The binder covers a patch made of helices, strands and the loops between them. It is rich in positive charge, with several arginines and a lysine, but acidic side chains and exposed backbone are mixed in. The target is the deoxyribonuclease NucA/NucB from Bacteroidales, a DNA-cutting enzyme, possibly shown here as a single domain. Every structure and every outcome below is a computed prediction, and none has been tested in the laboratory.

Target sequence: MKEVDADTHKVEVTISKSDYPETGQHIEDAIVSGKPDIVTIARDKAKQNRANSLRGIKTRPKLDRDEWPMAMFKEGGTNADIRHISASDNRGAGSAIGNALIDYPNGTKVKVIIKNR
Starting binder, a 69-residue minibinder: MSEEERLRRVRAAMRRLIDNNDGDSERYVALSERIEATLSDEEAELFEAASEDYGSGMGPEDVLEELSQ

Here is the predicted structure of the unmutated complex.
């Protein structure tokens, strides 16, 4: 059964590869591999999603373990795509996404759009 | 230094970063880098992990609580 909410969204967030090349490429690659580009805010699940997605994946100096979908989304967790990217790219992109969504409640459907410039 | 003191220092550092997240990503990253430069290698590792958690959308209270363990 396909969820109707997977085909609709209330909010769009655009990530520019010119600003965040590593995060943008990671998300794009993950979507091409089958991960969703429409995700659902679920901040109450973020801690568990984070633990599940990163189990057994070690940190590396100056790199962050980037997740798509992010832990704050219902679609994150065990099946998230993980890639080590530069910490500054990840922190900048994560901050931009978090700030763009700060006023929207759990359950909000978000479409993520990657732009090349 | 005790593990408790290390965690307290890292928690304070992370709180400062979170409290100063005003929506400007360049300012946020710059502050994050300045804070991390004041930490020992062990503290920086914990700070980086907490920053990853926050960047993935964990709430501020959850991030800070993880640094109490």
């Amino acid at each position: 059964m396909k969820e109707v909410d997977a085909d609709t969204h209330k909010v769009e967030v655009t990530i520019s590869k010119s600003d965040y090349p590593e995060t943008g490429q990671h998300i794009e690659d993950a979507i091409v591999s089958g991960k969703p580009d429409i995700v659902t805010i679920a901040r109450d699940k973020a801690k568990q999603n984070r633990a599940n997605s990163l189990r057994g994946i070690k940190t590396r100096p100056k790199l962050d373990r980037d997740e798509w979908p992010m832990a704050m989304f219902k679609e994150g967790g065990t099946n998230a795509d993980i890639r080590h990217i530069s910490a500054s790219d990840n922190r900048g992109a994560g901050s931009a996404i978090g700030n763009a969504l700060i006023d929207y409640p759990n359950g909000t459907k978000v479409k993520v759009i990657i732009k090349n410039r | 230094m005790s593990e408790e003191e290390r965690l307290r220092r890292v928690r304070a550092a992370m709180r400062r970063l979170i409290d100063n997240n005003d929506g400007d990503s360049e300012r946020y990253v710059a502050l994050s880098e300045r804070i991390e430069a004041t930490l020992s290698d062990e503290e920086a590792e914990l700070f980086e992990a907490a920053s990853e958690d926050y960047g993935s959308g964990m709430g501020p209270e959850d991030v800070l609580e993880e640094l109490s363990q």

In the starting model, the binder's helix 2 and helix 3 do most of the work. From helix 2, Ser32 and Glu36 reach the target's Arg91, the latter through a salt bridge. From helix 3, Glu52 pairs with the target's Arg50 and Arg65, Asp53 also pairs with Arg50, and Ser56 bonds to the loop at Ala71 and Met72. Binder Asn21, in a loop, hydrogen-bonds to target Asn99. This design is the first reference.

## Round 1: Met14Ile and Asn21Asp

Two swaps come together, Met14Ile in helix 1 and Asn21Asp in the loop before helix 2. The pair ranks lower, so the reference is unchanged. Met14 has no lasting contact with the target, while Asn21 hydrogen-bonds to target Asn99. The variant's modelled pose is too uncertain to show what replaces that bond, so the contacts don't explain the loss or divide it between the swaps.

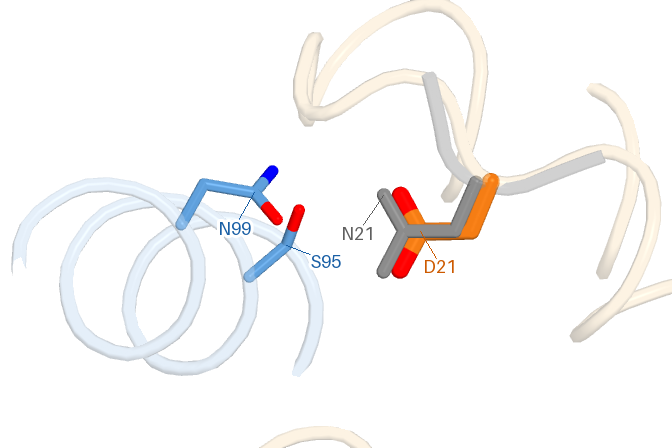
Asn21Asp laid onto the earlier design's pose, with the old side chain in gray, the new one in orange and the target's Ser95 and Asn99 in blue. Each close-up shows one of several predicted models, with close polar atoms joined by dashes; the text counts only contacts that most of the models share.

## Round 2: Glu48Asp

Glu48Asp shortens an acidic side chain on helix 3. Predicted affinity stays about level, and the reference keeps Glu48. That glutamate only grazes the target's Lys62 and Arg91. Asp48 forms a salt bridge with Arg91, and its backbone hydrogen-bonds to the same residue. The new contacts look favorable, yet they bring no predicted gain, and the model doesn't show why.

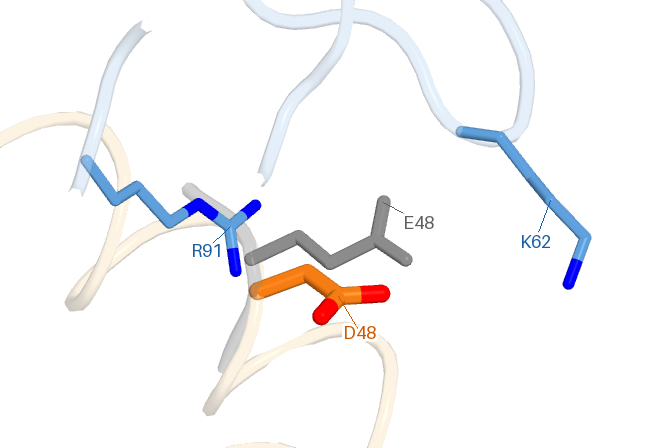
Glu48Asp, drawn with the target's Lys62 and Arg91.

## Round 3: Glu48Gln

At the same position, Glu48Gln keeps the length of the side chain but replaces the acid with a neutral amide. This is a large predicted gain, and Gln48 is carried forward into a new reference. Where Glu48 made only slight contact, Gln48 lies against target Thr59 and hydrogen-bonds to the backbone of Arg60, Lys62 and Leu63 and to Asp64. Elsewhere, binder Ser51 gains a hydrogen bond to Arg91, and Glu65 a salt bridge with Lys47. A likely reason is that a neutral amide suits a site offering both backbone and an acid, whereas a glutamate would be repelled by Asp64.

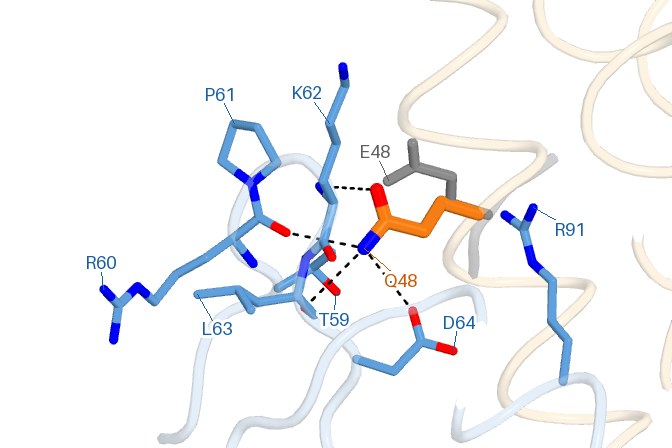
Glu48Gln, drawn with the target's Thr59, Arg60, Pro61, Lys62, Leu63, Asp64 and Arg91.

## Round 4: Arg27Glu

Arg27Glu reverses a charge on helix 2. The variant ranks level with the reference, which stays in place. Neither Arg27 nor Glu27 has a lasting contact with the target, which probably explains why the reversal matters so little. Around it, binder Glu33 gains a hydrogen bond to Ser88 while Glu65 loses its salt bridge with Lys47.

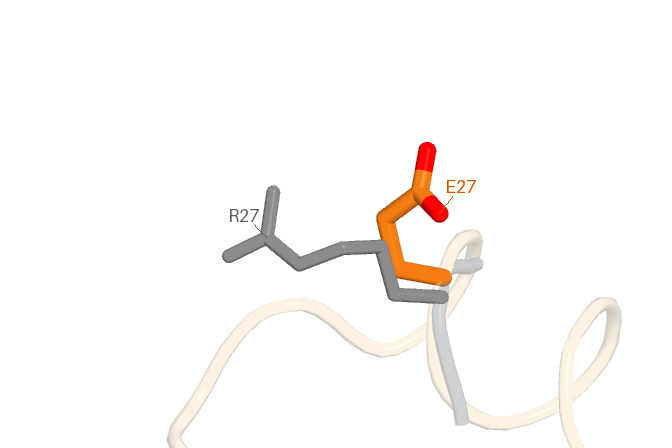
Arg27Glu, with no target residue close enough to be drawn.

## Round 5: Glu52Asn

Glu52Asn, on helix 3, exchanges an acid for a neutral amide. It is predicted to destabilize the complex badly, and Glu52 stays. In the reference, Glu52 forms salt bridges with target Arg50 and Arg65 and hydrogen-bonds to the backbone of Arg65, despite sitting near the like-charged Asp64. The variant has no pose clear enough to read Asn52's contacts. Still, asparagine carries no charge to pair with the two arginines, which is the likeliest source of the loss.

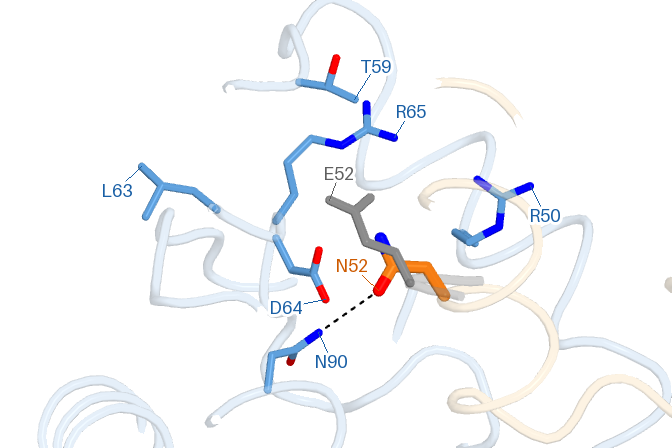
Glu52Asn, drawn with the target's Arg50, Thr59, Leu63, Asp64, Arg65 and Asn90.

## Round 6: Gly23Asn and Ser56Trp

This round joins Gly23Asn, in the loop before helix 2, to Ser56Trp, near the end of helix 3. The combination is expected to hurt severely, and neither swap is kept. Asn23 rests more firmly against target Asn99 than Gly23 did. Trp56 spreads over Arg50, Asp66, Met70 and Asn90, but gives up Ser56's hydrogen bond to Glu67 and its backbone bonding to Ala71; the backbone bond to Met72 survives. Binder Glu65 also loses Lys47. The bulk of tryptophan may be to blame, though this pair alone can't show it.

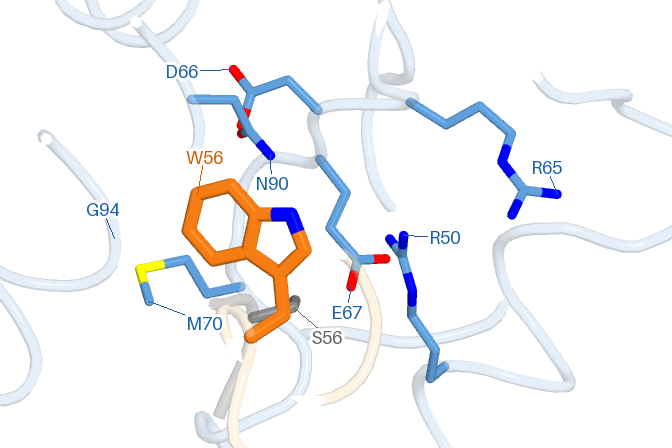
Ser56Trp, drawn with the target's Arg50, Arg65, Asp66, Glu67, Met70, Asn90 and Gly94.

## Round 7: Ser25Thr and Gly55Val

Ser25Thr, on helix 2, is combined with Gly55Val, on helix 3. Predicted affinity rises strongly, and both swaps enter the reference. Thr25 actually gives up contacts: Ser25 hydrogen-bonds to target Ser95 and to the backbone of Ala96, while Thr25 only brushes that area. Val55 now lies against Asn90, Arg91 and Gly94, where Gly55 made slight contact. Binder Glu33 also bonds to Ser88 and Ser56 to Arg50, while Glu65 loses Lys47. The side chain added at position 55 is a plausible source of the gain, but the two swaps were never separated.

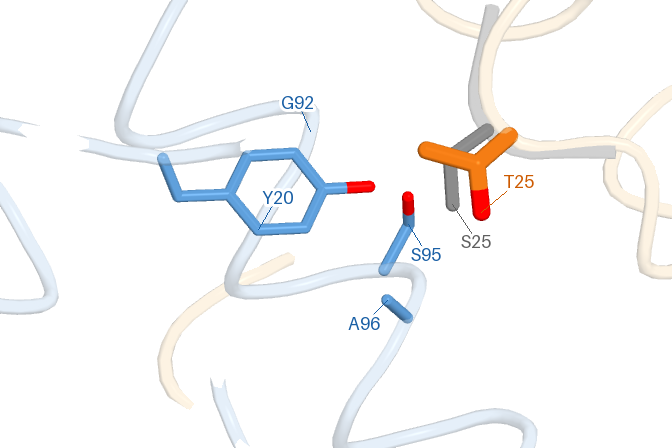
Ser25Thr, drawn with the target's Tyr20, Gly92, Ser95 and Ala96.

## Round 8: Ser56Trp

Ser56Trp returns, this time alone and on the new reference. It again ranks far lower, so Ser56 remains. Trp56 lies against Asp66, Glu67, Met70, Asn90 and Gly94 and hydrogen-bonds to Asn90, but Ser56's bond to Arg50 and its backbone bond to Ala71 disappear. Asn21 also loses its bond to Asn99, which Gly23 now reaches through its backbone. Tested alone, the tryptophan is enough to cause a large predicted loss, probably because it is too big for a spot that suits a small polar residue.

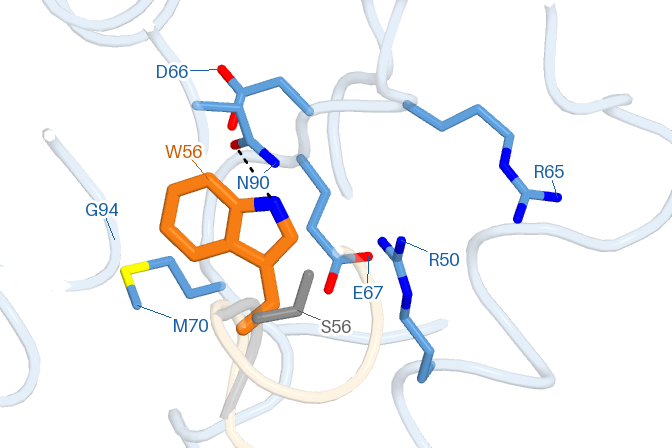
Ser56Trp on the later reference, drawn with the target's Arg50, Arg65, Asp66, Glu67, Met70, Asn90 and Gly94.

## Round 9: Gln48Tyr

Gln48Tyr puts an aromatic ring in place of the amide on helix 3. A large predicted loss follows, and Gln48 is retained. The tyrosine turns to target Ala87 and Arg91, with a backbone hydrogen bond to Arg91. Gone are Gln48's hydrogen bonds to Asp64 and to the backbone of Arg60, Lys62 and Leu63, along with Ser51's bond to Arg91. The ring probably can't stand in for the amide's polar contacts.

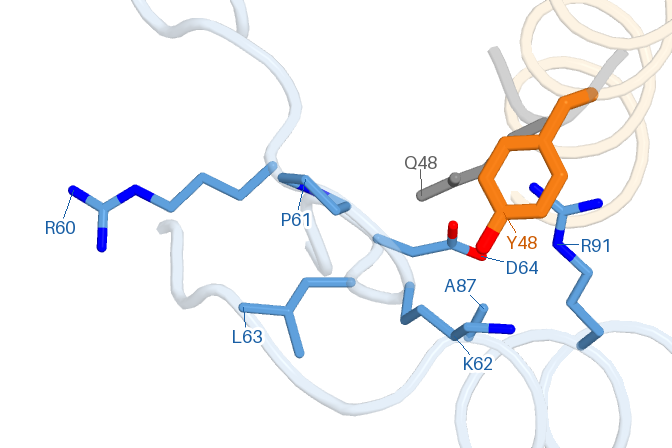
Gln48Tyr, drawn with the target's Arg60, Pro61, Lys62, Leu63, Asp64, Ala87 and Arg91.

## Round 10: Thr25Pro and Glu33Asp

Two helix 2 swaps, Thr25Pro and Glu33Asp, are made together. They are expected to hurt, and the reference stands. Pro25 rests against target Ala96, where Thr25 had only light contacts. The shorter Asp33 loses Glu33's hydrogen bond to Ser88 and merely skims Arg91. Binder Ser32 and Ser51 also loosen their hold on Arg91, though Gly23's backbone gains a bond to Asn99. Proline's rigidity may disturb the helix, but the pair leaves the cause open.

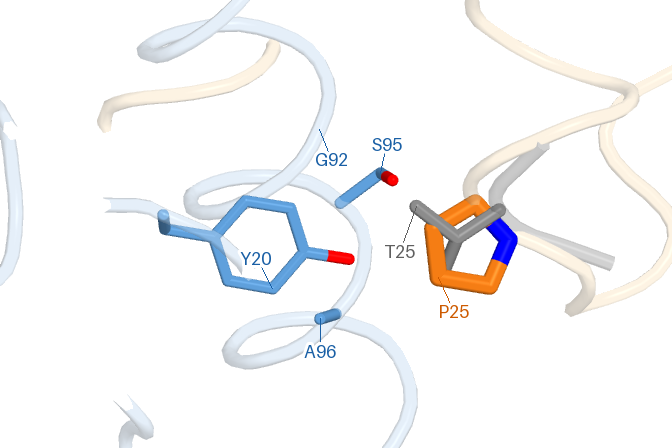
Thr25Pro, drawn with the target's Tyr20, Gly92, Ser95 and Ala96.

## Round 11: Glu36Leu and Asp53Ala

Glu36Leu on helix 2 and Asp53Ala on helix 3 each replace an acid with a nonpolar residue. Together they rank lower, and both acids stay. Glu36's salt bridge with target Arg91 gives way to a passing touch from Leu36, and Asp53's salt bridge with Arg50 to simple contact from Ala53. Glu33 picks up a salt bridge with Arg91, but Val29 and Ser32 lose their contact with that arginine, and Asn21 its bond to Asn99. Losing negative charge opposite arginines is the likely problem, though neither swap can be blamed separately.

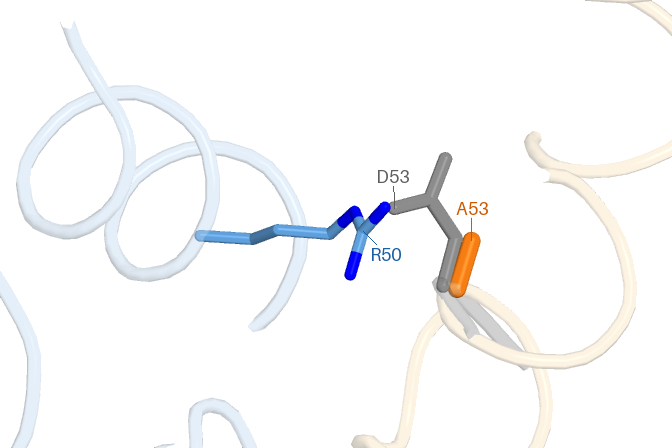
Asp53Ala, drawn with the target's Arg50.

## Round 12: Glu66Asp

Glu66Asp shortens an acid on helix 4. No real change is predicted, and Glu66 remains in the reference. It makes only faint contact with target Lys47, whereas Asp66 forms a salt bridge with it. A salt bridge here evidently adds little to the prediction, and the contacts don't say why.

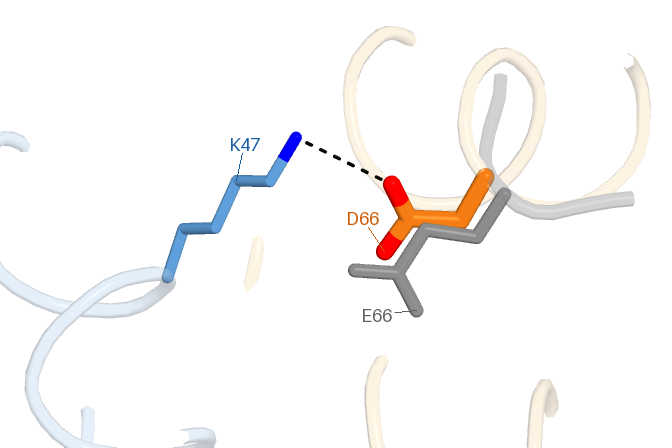
Glu66Asp, drawn with the target's Lys47.

## Round 13: Glu52Asp

Glu52Asp retains the acid but shortens it. The variant is predicted to bind about as well as the reference, which keeps Glu52. Asp52 holds the salt bridges with target Arg50 and Arg65 and the hydrogen bond to Arg65's backbone. It trades a hydrogen bond to Thr59 for one to Asn90, and binder Met58 loses its contact with Ala46. Keeping the negative charge is probably what preserves the ranking.

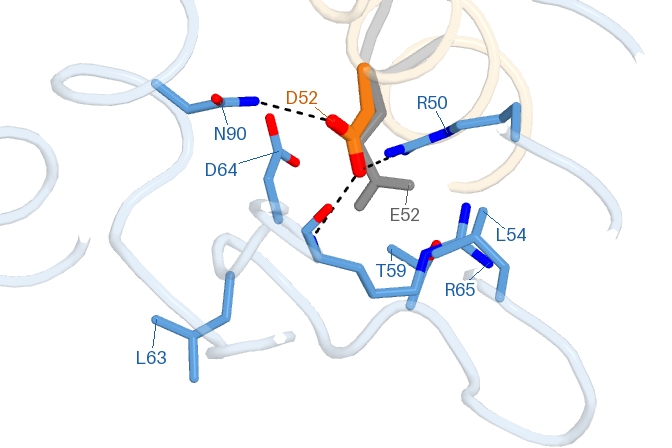
Glu52Asp, drawn with the target's Arg50, Leu54, Thr59, Leu63, Asp64, Arg65 and Asn90.

## Round 14: Glu52Ser

Glu52Ser substitutes a small, neutral side chain at the same position. Predicted affinity falls sharply, and the swap is dropped. Ser52 keeps a hydrogen bond to target Arg50 and contact with Asp64, but both salt bridges and all contact with Arg65 are lost. Several neighbors shift as well, with Glu33 losing Ser88 and Val29 losing Arg91. As with asparagine, the missing charge is the simplest explanation.

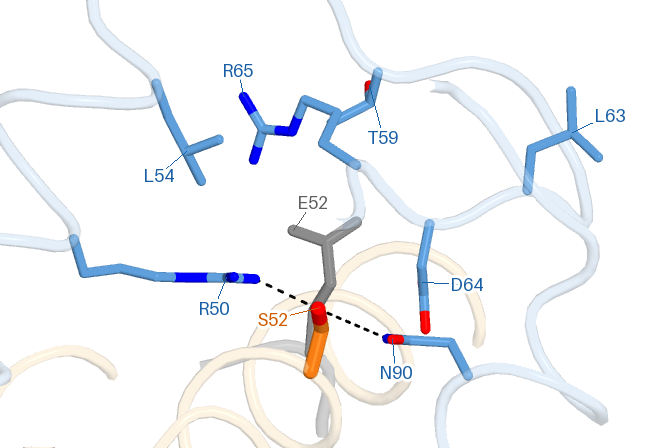
Glu52Ser, drawn with the target's Arg50, Leu54, Thr59, Leu63, Asp64, Arg65 and Asn90.

## Round 15: Val55Gln

Val55Gln makes helix 3 more polar at position 55. It ranks on a par with the reference, so Val55 stays. Gln55 still lies against target Asn90 and Arg91, and swaps Val55's contact with Gly94 for a hydrogen bond to the backbone of Ser95. Nearby, Ser56 bonds to Glu67 instead of Arg50, and Glu33 lets go of Ser88. The new polar contact may simply offset what the valine provided.

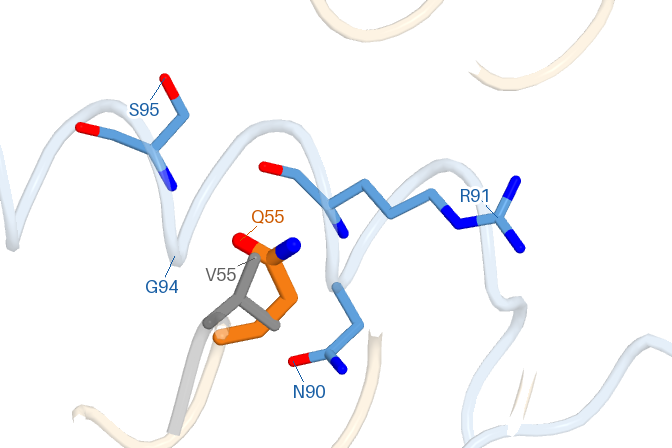
Val55Gln, drawn with the target's Asn90, Arg91, Gly94 and Ser95.

## Round 16: Glu52Lys

Glu52Lys reverses the charge at position 52. The complex is predicted to be strongly destabilized, and Glu52 is kept once more. Lys52 finds partners of its own, a salt bridge with target Asp66 and a hydrogen bond to Asn90, but the pairing with Arg50 and Arg65 is gone. Gln48 also loses its contact with Thr59. A positive charge close to those arginines is likely to be repelled.

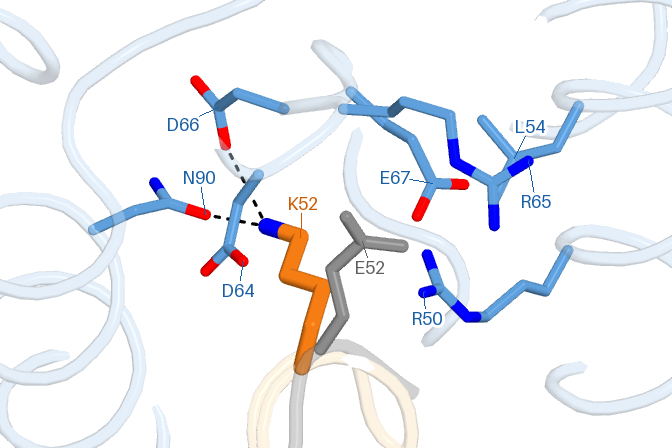
Glu52Lys, drawn with the target's Arg50, Leu54, Asp64, Arg65, Asp66, Glu67 and Asn90.

## Round 17: Glu33Lys

Glu33Lys reverses a charge on helix 2. The ranking hardly moves, and the reference keeps Glu33. Both side chains hydrogen-bond to target Ser88, and that shared contact may be why the change of charge goes almost unnoticed.

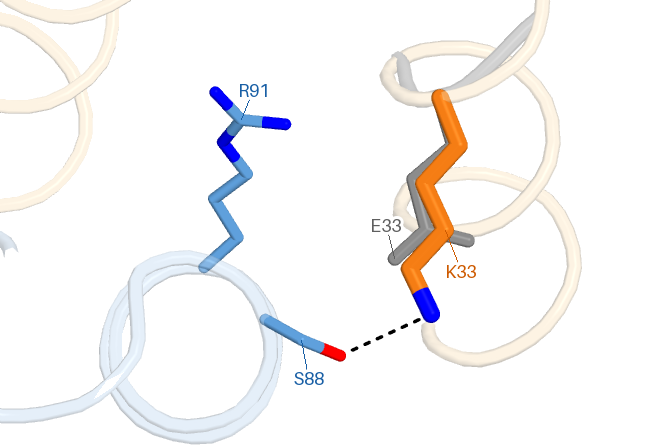
Glu33Lys, drawn with the target's Ser88 and Arg91.

## The final design and what this target wants

The best design overall is the reference set in round 7, carrying Ser25Thr, Glu48Gln and Gly55Val. It ranks far above the starting binder.

Final binder: MSEEERLRRVRAAMRRLIDNNDGDTERYVALSERIEATLSDEEAELFQAASEDYVSGMGPEDVLEELSQ

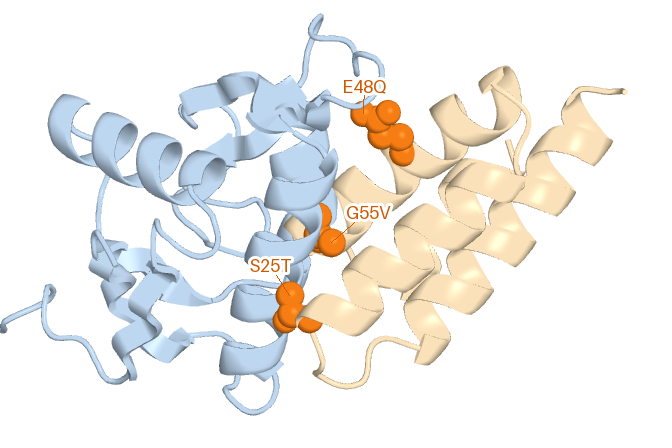
The whole final complex, with the target in pale blue, the binder in pale orange and the side chains that differ from the start as orange spheres.

The predictions favor a binder that meets this target's arginines with acids. Position 52 gives the clearest lesson: glutamate and aspartate rank alike beside Arg50 and Arg65, while asparagine, serine and lysine all rank far lower. Glu36 and Asp53 seem to follow the same logic, but they were only changed together.

Position 48 favors glutamine, whose amide reaches Asp64 and the backbone from Arg60 to Leu63. Glutamate, aspartate and tyrosine miss that network. Position 56 favors a small serine over tryptophan. Position 55 accepts valine or glutamine equally, and filling it probably helps, though Gly55Val was tested only alongside Ser25Thr.

Charge matters less at positions 27 and 33, where reversing it changes little, and an added salt bridge to Lys47 from position 66 brings no predicted benefit. Tyr28, Val29, Ser32 and Met58 touch the target but were never varied, so their importance remains open. Above all, the predictions advise against removing the acid at position 52, or trading well-placed polar contacts at 48 and 56 for aromatic bulk.